# Mutating a minibinder against an SgcJ/EcaC family oxidoreductase

The target is an SgcJ/EcaC family oxidoreductase from Saccharopolyspora.

Target sequence: MAVESNREAIERVVAEVQRTQRAKDAEGFLALFHPDALWTTAAGKVLIGFDAIAEFTRAVLPGASWDGEVTYEAVHVQFLRPDVAAVKVRQIYNSEGTEGAPTYVLTRESDGRWLVHVGQNTLVAS

Starting minibinder: SEFLSNADFARLARYFRRARRLYRRGDLDGAERVLDEAERDLAALAASNPDDPTDAIILEFFADEYALLRSLVRRRRRQ

In silico complex, binder last:
Amino acid sequence: MAVESNREAIERVVAEVQRTQRAKDAEGFLALFHPDALWTTAAGKVLIGFDAIAEFTRAVLPGASWDGEVTYEAVHVQFLRPDVAAVKVRQIYNSEGTEGAPTYVLTRESDGRWLVHVGQNTLVAS
Amino acid sequence: SEFLSNADFARLARYFRRARRLYRRGDLDGAERVLDEAERDLAALAASNPDDPTDAIILEFFADEYALLRSLVRRRRRQ
């Protein structure tokens, strides 16, 4: 078995964000989060802590009728510390090509899992 | 949610998609007309006195999305 690099593990987290969002899988998405996570939606709604993020996600994601073709690409991974990474993400929201530019901060747990600690969604105005 | 149906959710989402499409094409007046319709519909849903906290979150979510897109329309109009 090959040992997965930290960069590969981080890219897998971003790929799992994509999978769970496409599947409208609220619990799968939430499993990626640190308990103390911070999230700001593209519209500027501030969610502090896992419970706030979970309440919002469970309300909105499963019933959504938006285009299920959202894509997420980790375009840059920068290690701020060996166990802290900033990730620039290119997000395409739908088949019409509306673009987002989220920033994530991921932290590595003692068991080696990388979790989303901070998520800042940003809608690209064009 | 006991107050908002899946059909209500889908309808509110369609307003956003329609308005965003018009915005991307440069039809800013069209986008604003769709957002006006969306906000009237949202207000009517809100006025039916939802008891469910989940429904309140959904209504606020769409209100925020419409406000974001309206701000983008107005900014582009000034350029």

All structures and binding outcomes here are computational predictions, and none has been measured.

## Helix 1 and the patch around target A43

True or false: the A10V+L68E variant binds about as well as the starting design? False; it is predicted to bind far worse, and the model cannot place it reliably. The binder's A10, in helix 1, only grazes target S65, while L68, in helix 3, rests against target A43 and L123. Putting a charge on that nonpolar patch is probably costly, though the valine could share the blame. The starting sequence remains our working design, the best so far and the base for each new variant.

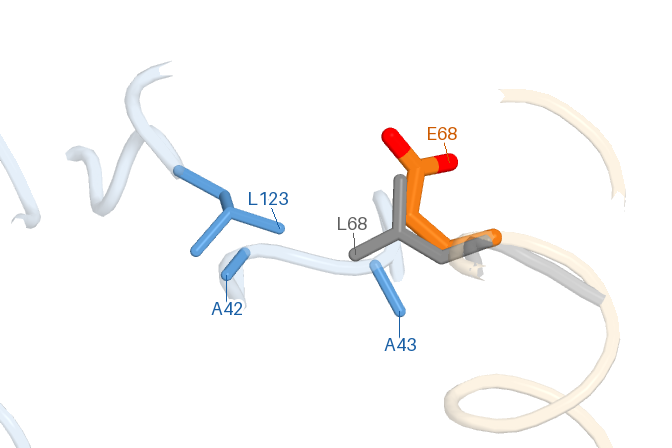
L68E laid onto the earlier pose near target A42, A43 and L123, with the old side chain gray, the new one orange and target residues blue. Only one of the repeated predictions is pictured each time, with dashes for its possible hydrogen bonds; the text follows the consensus of the predictions, so the two can differ.

Is R17S deleterious to binding? No, it is predicted to help, and it joins the working design. The arginine in helix 1 only brushes target S65, and the serine is similarly peripheral, near target D67 and E96. Elsewhere, the binder's Y23 gains a hydrogen bond to the backbone of target A125, and L68 reaches target A42. Removing a long side chain may let the binder settle more closely.

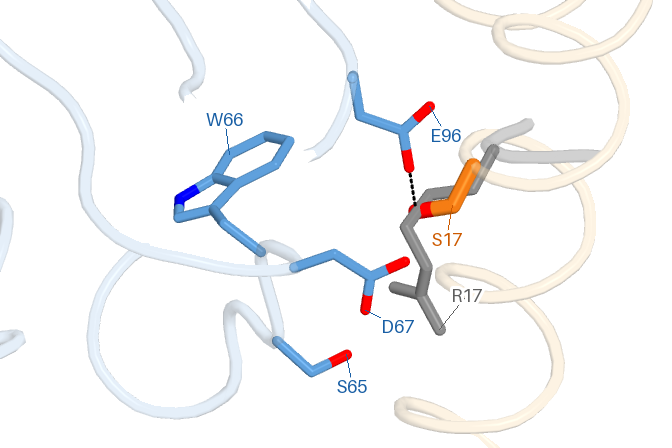
R17S with target S65, W66, D67 and E96.

Would you expect F9H+L68F to help the binder engage the target? The prediction says it hinders, so the pair is dropped. In helix 1, F9 lies against target V60, G63 and A64; histidine keeps the G63 contact and hydrogen-bonds to that residue's backbone. F68 still meets target A43 and L123 but misses A42, and the binder's Y23 and R24 lose their hydrogen bonds to the target backbone. This variant alone cannot tell us which mutation is responsible.

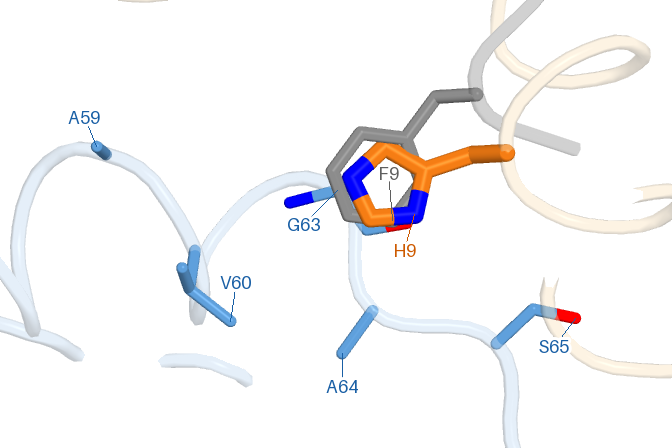
F9H with target A59, V60, G63, A64 and S65.

True or false: F9L+E60I leaves binding about the same? False; predicted binding is far worse, with no trustworthy placement, and neither mutation is kept. Leucine replaces the ring that covers target V60, G63 and A64, while isoleucine cannot make the salt bridge from the binder's E60, in helix 3, to target K45. Either loss could matter.

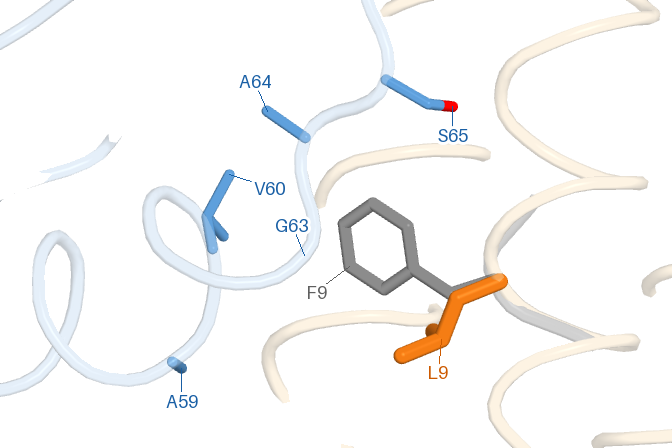
F9L laid onto the earlier pose, with target A59, V60, G63, A64 and S65.

## Charged side chains on helices 1 and 3

Does R14Q harm binding? No, it is predicted to be neutral, and the working design stays as it is. Neither arginine nor glutamine at this helix 1 position touches the target consistently, which probably explains why the charge is dispensable.

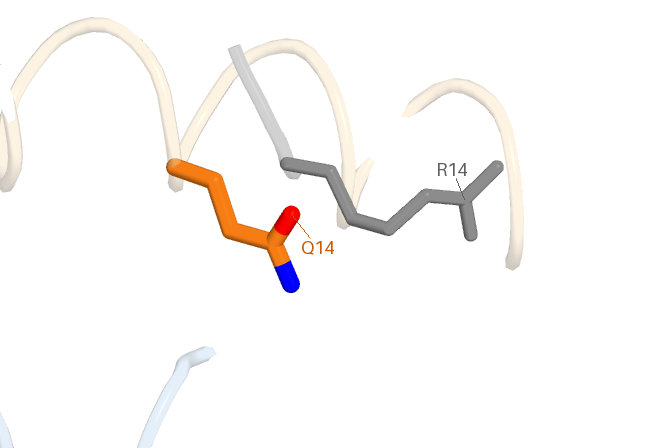
R14Q, with no target residue near enough to draw.

Should D64N improve engagement? No, it is predicted to hinder it severely, leaving no dependable docked structure, so the aspartate stays. The binder's D64, in helix 3, makes only glancing contact with target A43 and K45, too little to explain the result. Asparagine is nearly the same size but neutral, so a negative charge near K45 may matter more than the contacts suggest.

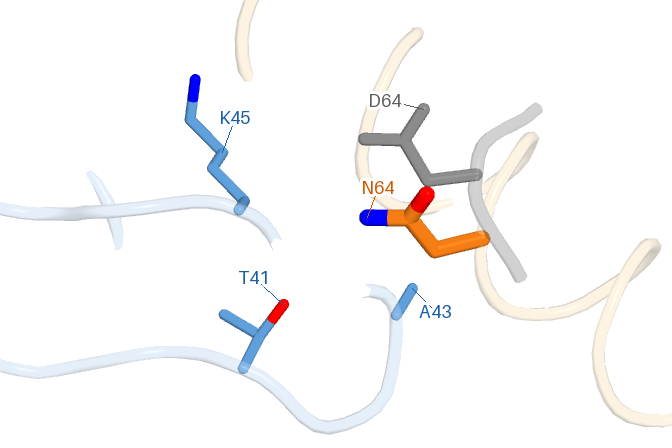
D64N with target T41, A43 and K45.

True or false: the R24Y variant and the working design bind about equally? True, according to the prediction. In helix 1, R24 hydrogen-bonds to the backbone of target E96. Tyrosine instead leans on target T98 and bonds to the backbone of V124, while the binder's R20 gains a salt bridge to target E96. One set of loop contacts seems to stand in for another, and R24 is retained.

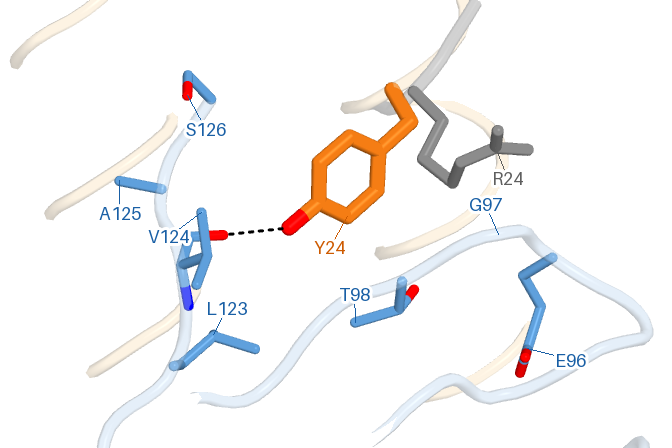
R24Y with target E96 to T98 and L123 to S126.

## Binder position 9 and the later turns of helix 3

Is F9H on its own deleterious? No, predicted binding is far better, and the mutation enters the working design. Histidine preserves phenylalanine's contacts with target V60, G63 and A64 and adds a hydrogen bond to the backbone of V60. A smaller, polar ring plausibly suits this helix end, where backbone groups are accessible. The result also points to L68F as the liability in the earlier pair.

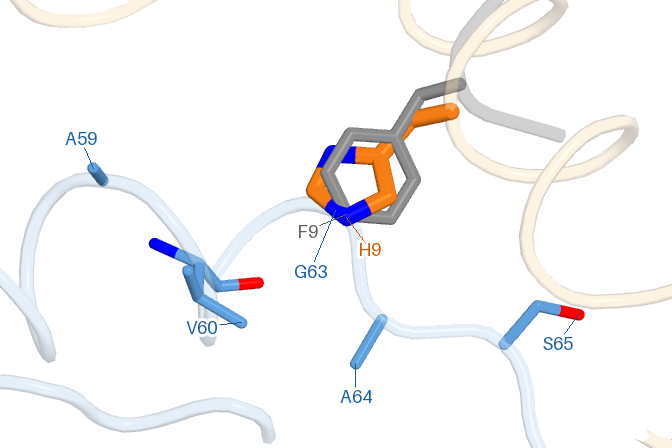
F9H with target A59, V60, G63, A64 and S65.

Would you expect E65L to help? It is predicted to hinder binding greatly and is discarded. The binder's E65, in helix 3, only skims target A43. Leucine makes firmer contact there, and the binder's F16 reaches target W66, but H9, Y23 and R24 all lose their hydrogen bonds to the target backbone. The extra nonpolar contact may come at the price of shifting helix 1.

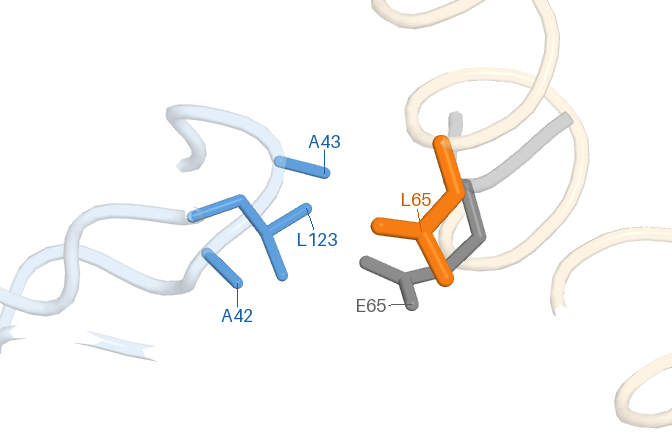
E65L with target A42, A43 and L123.

True or false: R76K makes little difference to binding? True; the two are predicted to bind about equally, and R76 stays. Near the end of helix 3, neither side chain has a lasting contact with the target, and the swap preserves the positive charge.

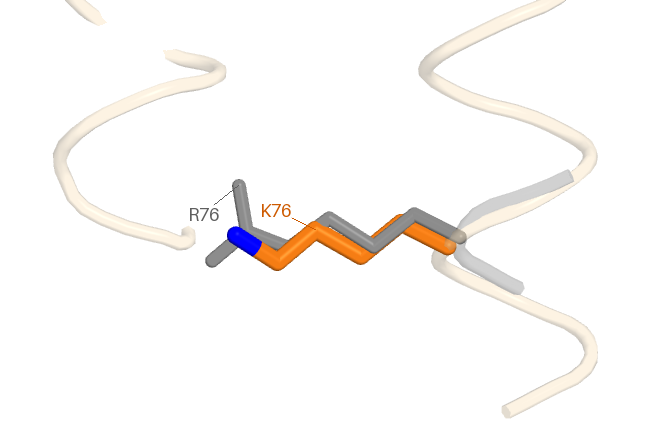
R76K, with no target residue within drawing range.

## The interface rim

Is R20K+P53R bad for binding? No, it is predicted to be advantageous, and both mutations are carried forward. In the working design, helix 1's R20 forms a salt bridge with target E99; lysine instead lies along target T98 and hydrogen-bonds to the backbone of V124. At the start of helix 3, P53 makes no consistent contact, whereas arginine reaches target E55 and forms a salt bridge. That charge pairing is an appealing explanation, but the two mutations' contributions cannot be separated.

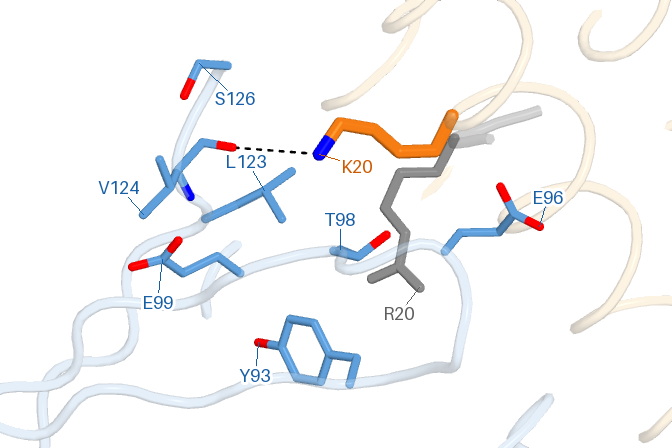
R20K with target Y93, E96, T98, E99, L123, V124 and S126.

Might D55S strengthen engagement? Predicted engagement seems unaffected, so it is not adopted. Neither residue at this helix 3 position holds on to the target. Elsewhere, the binder's K20 gains a salt bridge to target E96, R24 moves its hydrogen bond from the backbone of target E96 to that of G97, and H9 loses touch with target A64. These shifts appear to balance out.

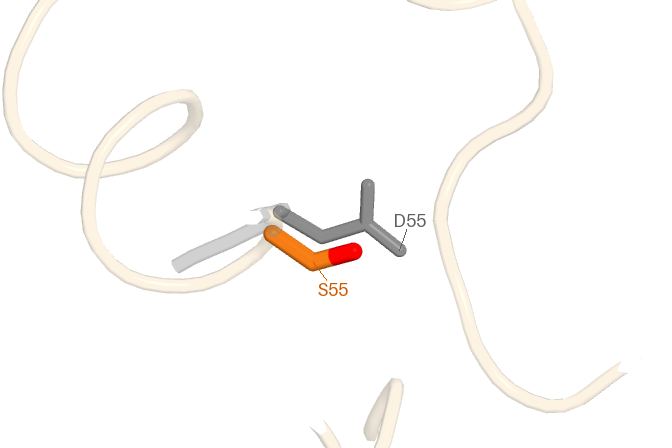
D55S, with no target residue close enough to show.

## The packing faces of the helices

True or false: A13Q+I58W binds about as well as the working design? False; it is predicted to bind far worse, with no credible arrangement on the target, and is set aside. The binder's A13, in helix 1, just reaches target S65, and I58, in helix 3, sits against target A59. Both replacements are larger, so crowding is plausible, but it could arise at either site.

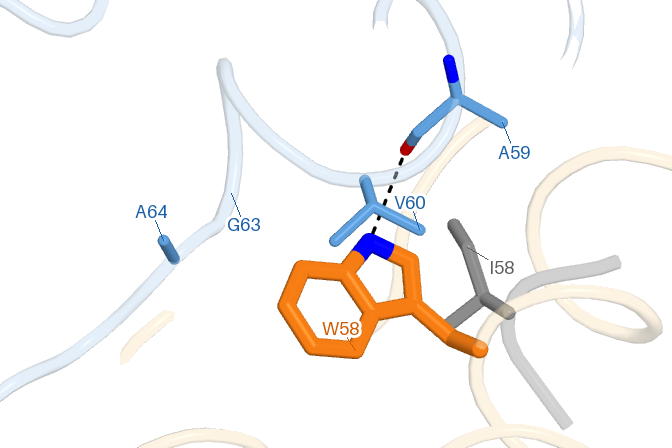
I58W with target A59, V60, G63 and A64.

Is F61H detrimental? No, it is neutral in the prediction, and F61 is kept. Both rings sit against target F56 and V60 from helix 3. The binder's R24 gains a hydrogen bond to the backbone of target S126, while H9 loses its contact with target A64. A flat ring of modest size seems sufficient here, even a polar one.

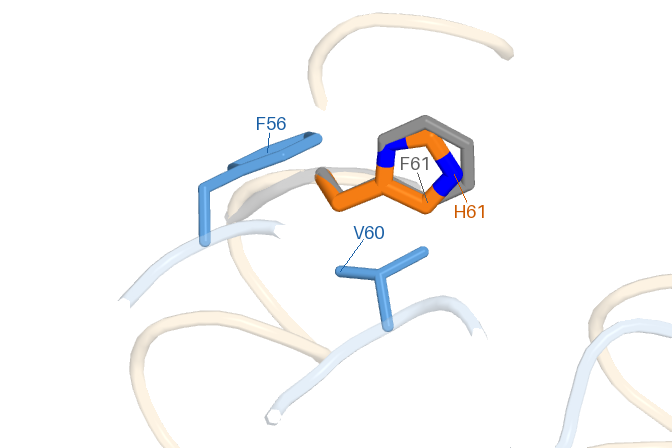
F61H with target F56 and V60.

Would you expect F61W to improve engagement? No, it is predicted to weaken it, so phenylalanine stays. Tryptophan keeps the contacts with target F56 and V60 and adds T41, and the binder's R21 gains a salt bridge to target D67. H9 loses target A64, but that also happens with the neutral F61H. The contacts therefore do not explain the decline; the larger ring may simply fit less comfortably.

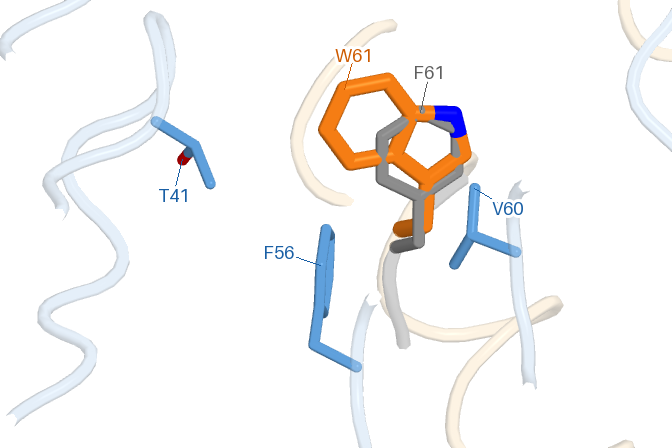
F61W with target T41, F56 and V60.

True or false: L68I leaves binding roughly unchanged? False; predicted binding is far worse, and leucine stays. L68 nestles against target A42, A43 and L123, whereas isoleucine hardly reaches them, although the binder's D64 gains contact with target A43. Isoleucine branches closer to the backbone, which probably puts its bulk in the wrong place. Together with the pairs containing L68E and L68F, this suggests a site that selects for shape as well as nonpolar character.

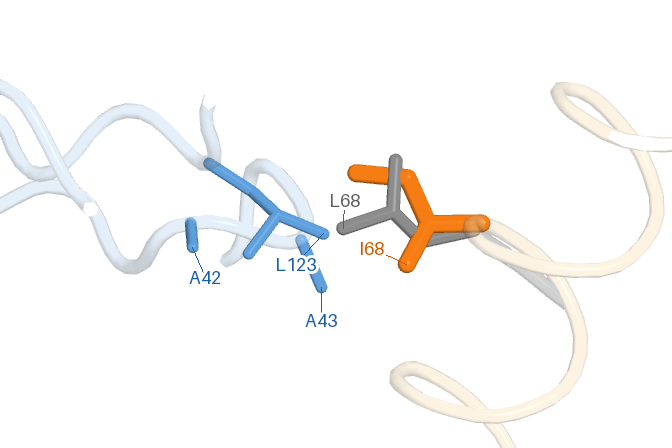
L68I with target A42, A43 and L123.

## What this target wants from a binder

The best design overall carries F9H+R17S+R20K+P53R. Its interface is modelled with confidence, and it is predicted to bind far better than the start.

Final sequence: SEFLSNADHARLARYFSRAKRLYRRGDLDGAERVLDEAERDLAALAASNPDDRTDAIILEFFADEYALLRSLVRRRRRQ

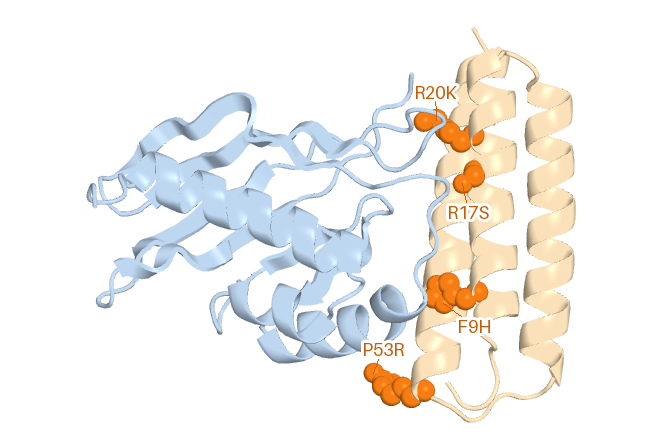
The final complex, with the target pale blue, the binder pale orange and side chains that differ from the start as orange spheres.

The predictions favor a closely fitted, mostly nonpolar face on the binder's helix 3. T54, I57 and I58 gather around target A59, position 61 takes phenylalanine or histidine against target F56 and V60, and position 68 prefers leucine against target A42, A43 and L123. Around this face they favor keeping the binder's acidic E60, D64 and E65, with E60 paired to target K45. R53 pairs with target E55, though it was only tested alongside K20.

On helix 1, the predictions favor histidine at position 9, against target V60, G63 and A64, although its hydrogen bond does not persist in the final model. They prefer a small serine to arginine at 17. The binder's K20, Y23 and R24 supply hydrogen bonds to the target's loop backbone, and tyrosine serves about as well at 24.

Binder positions 14, 55 and 76 tolerate the substitutions tried. The changes to avoid, by these predictions, are removing the charge at 64, putting leucine at 65, enlarging the ring at 61 and reshaping L68, along with the pairs F9L+E60I and A13Q+I58W.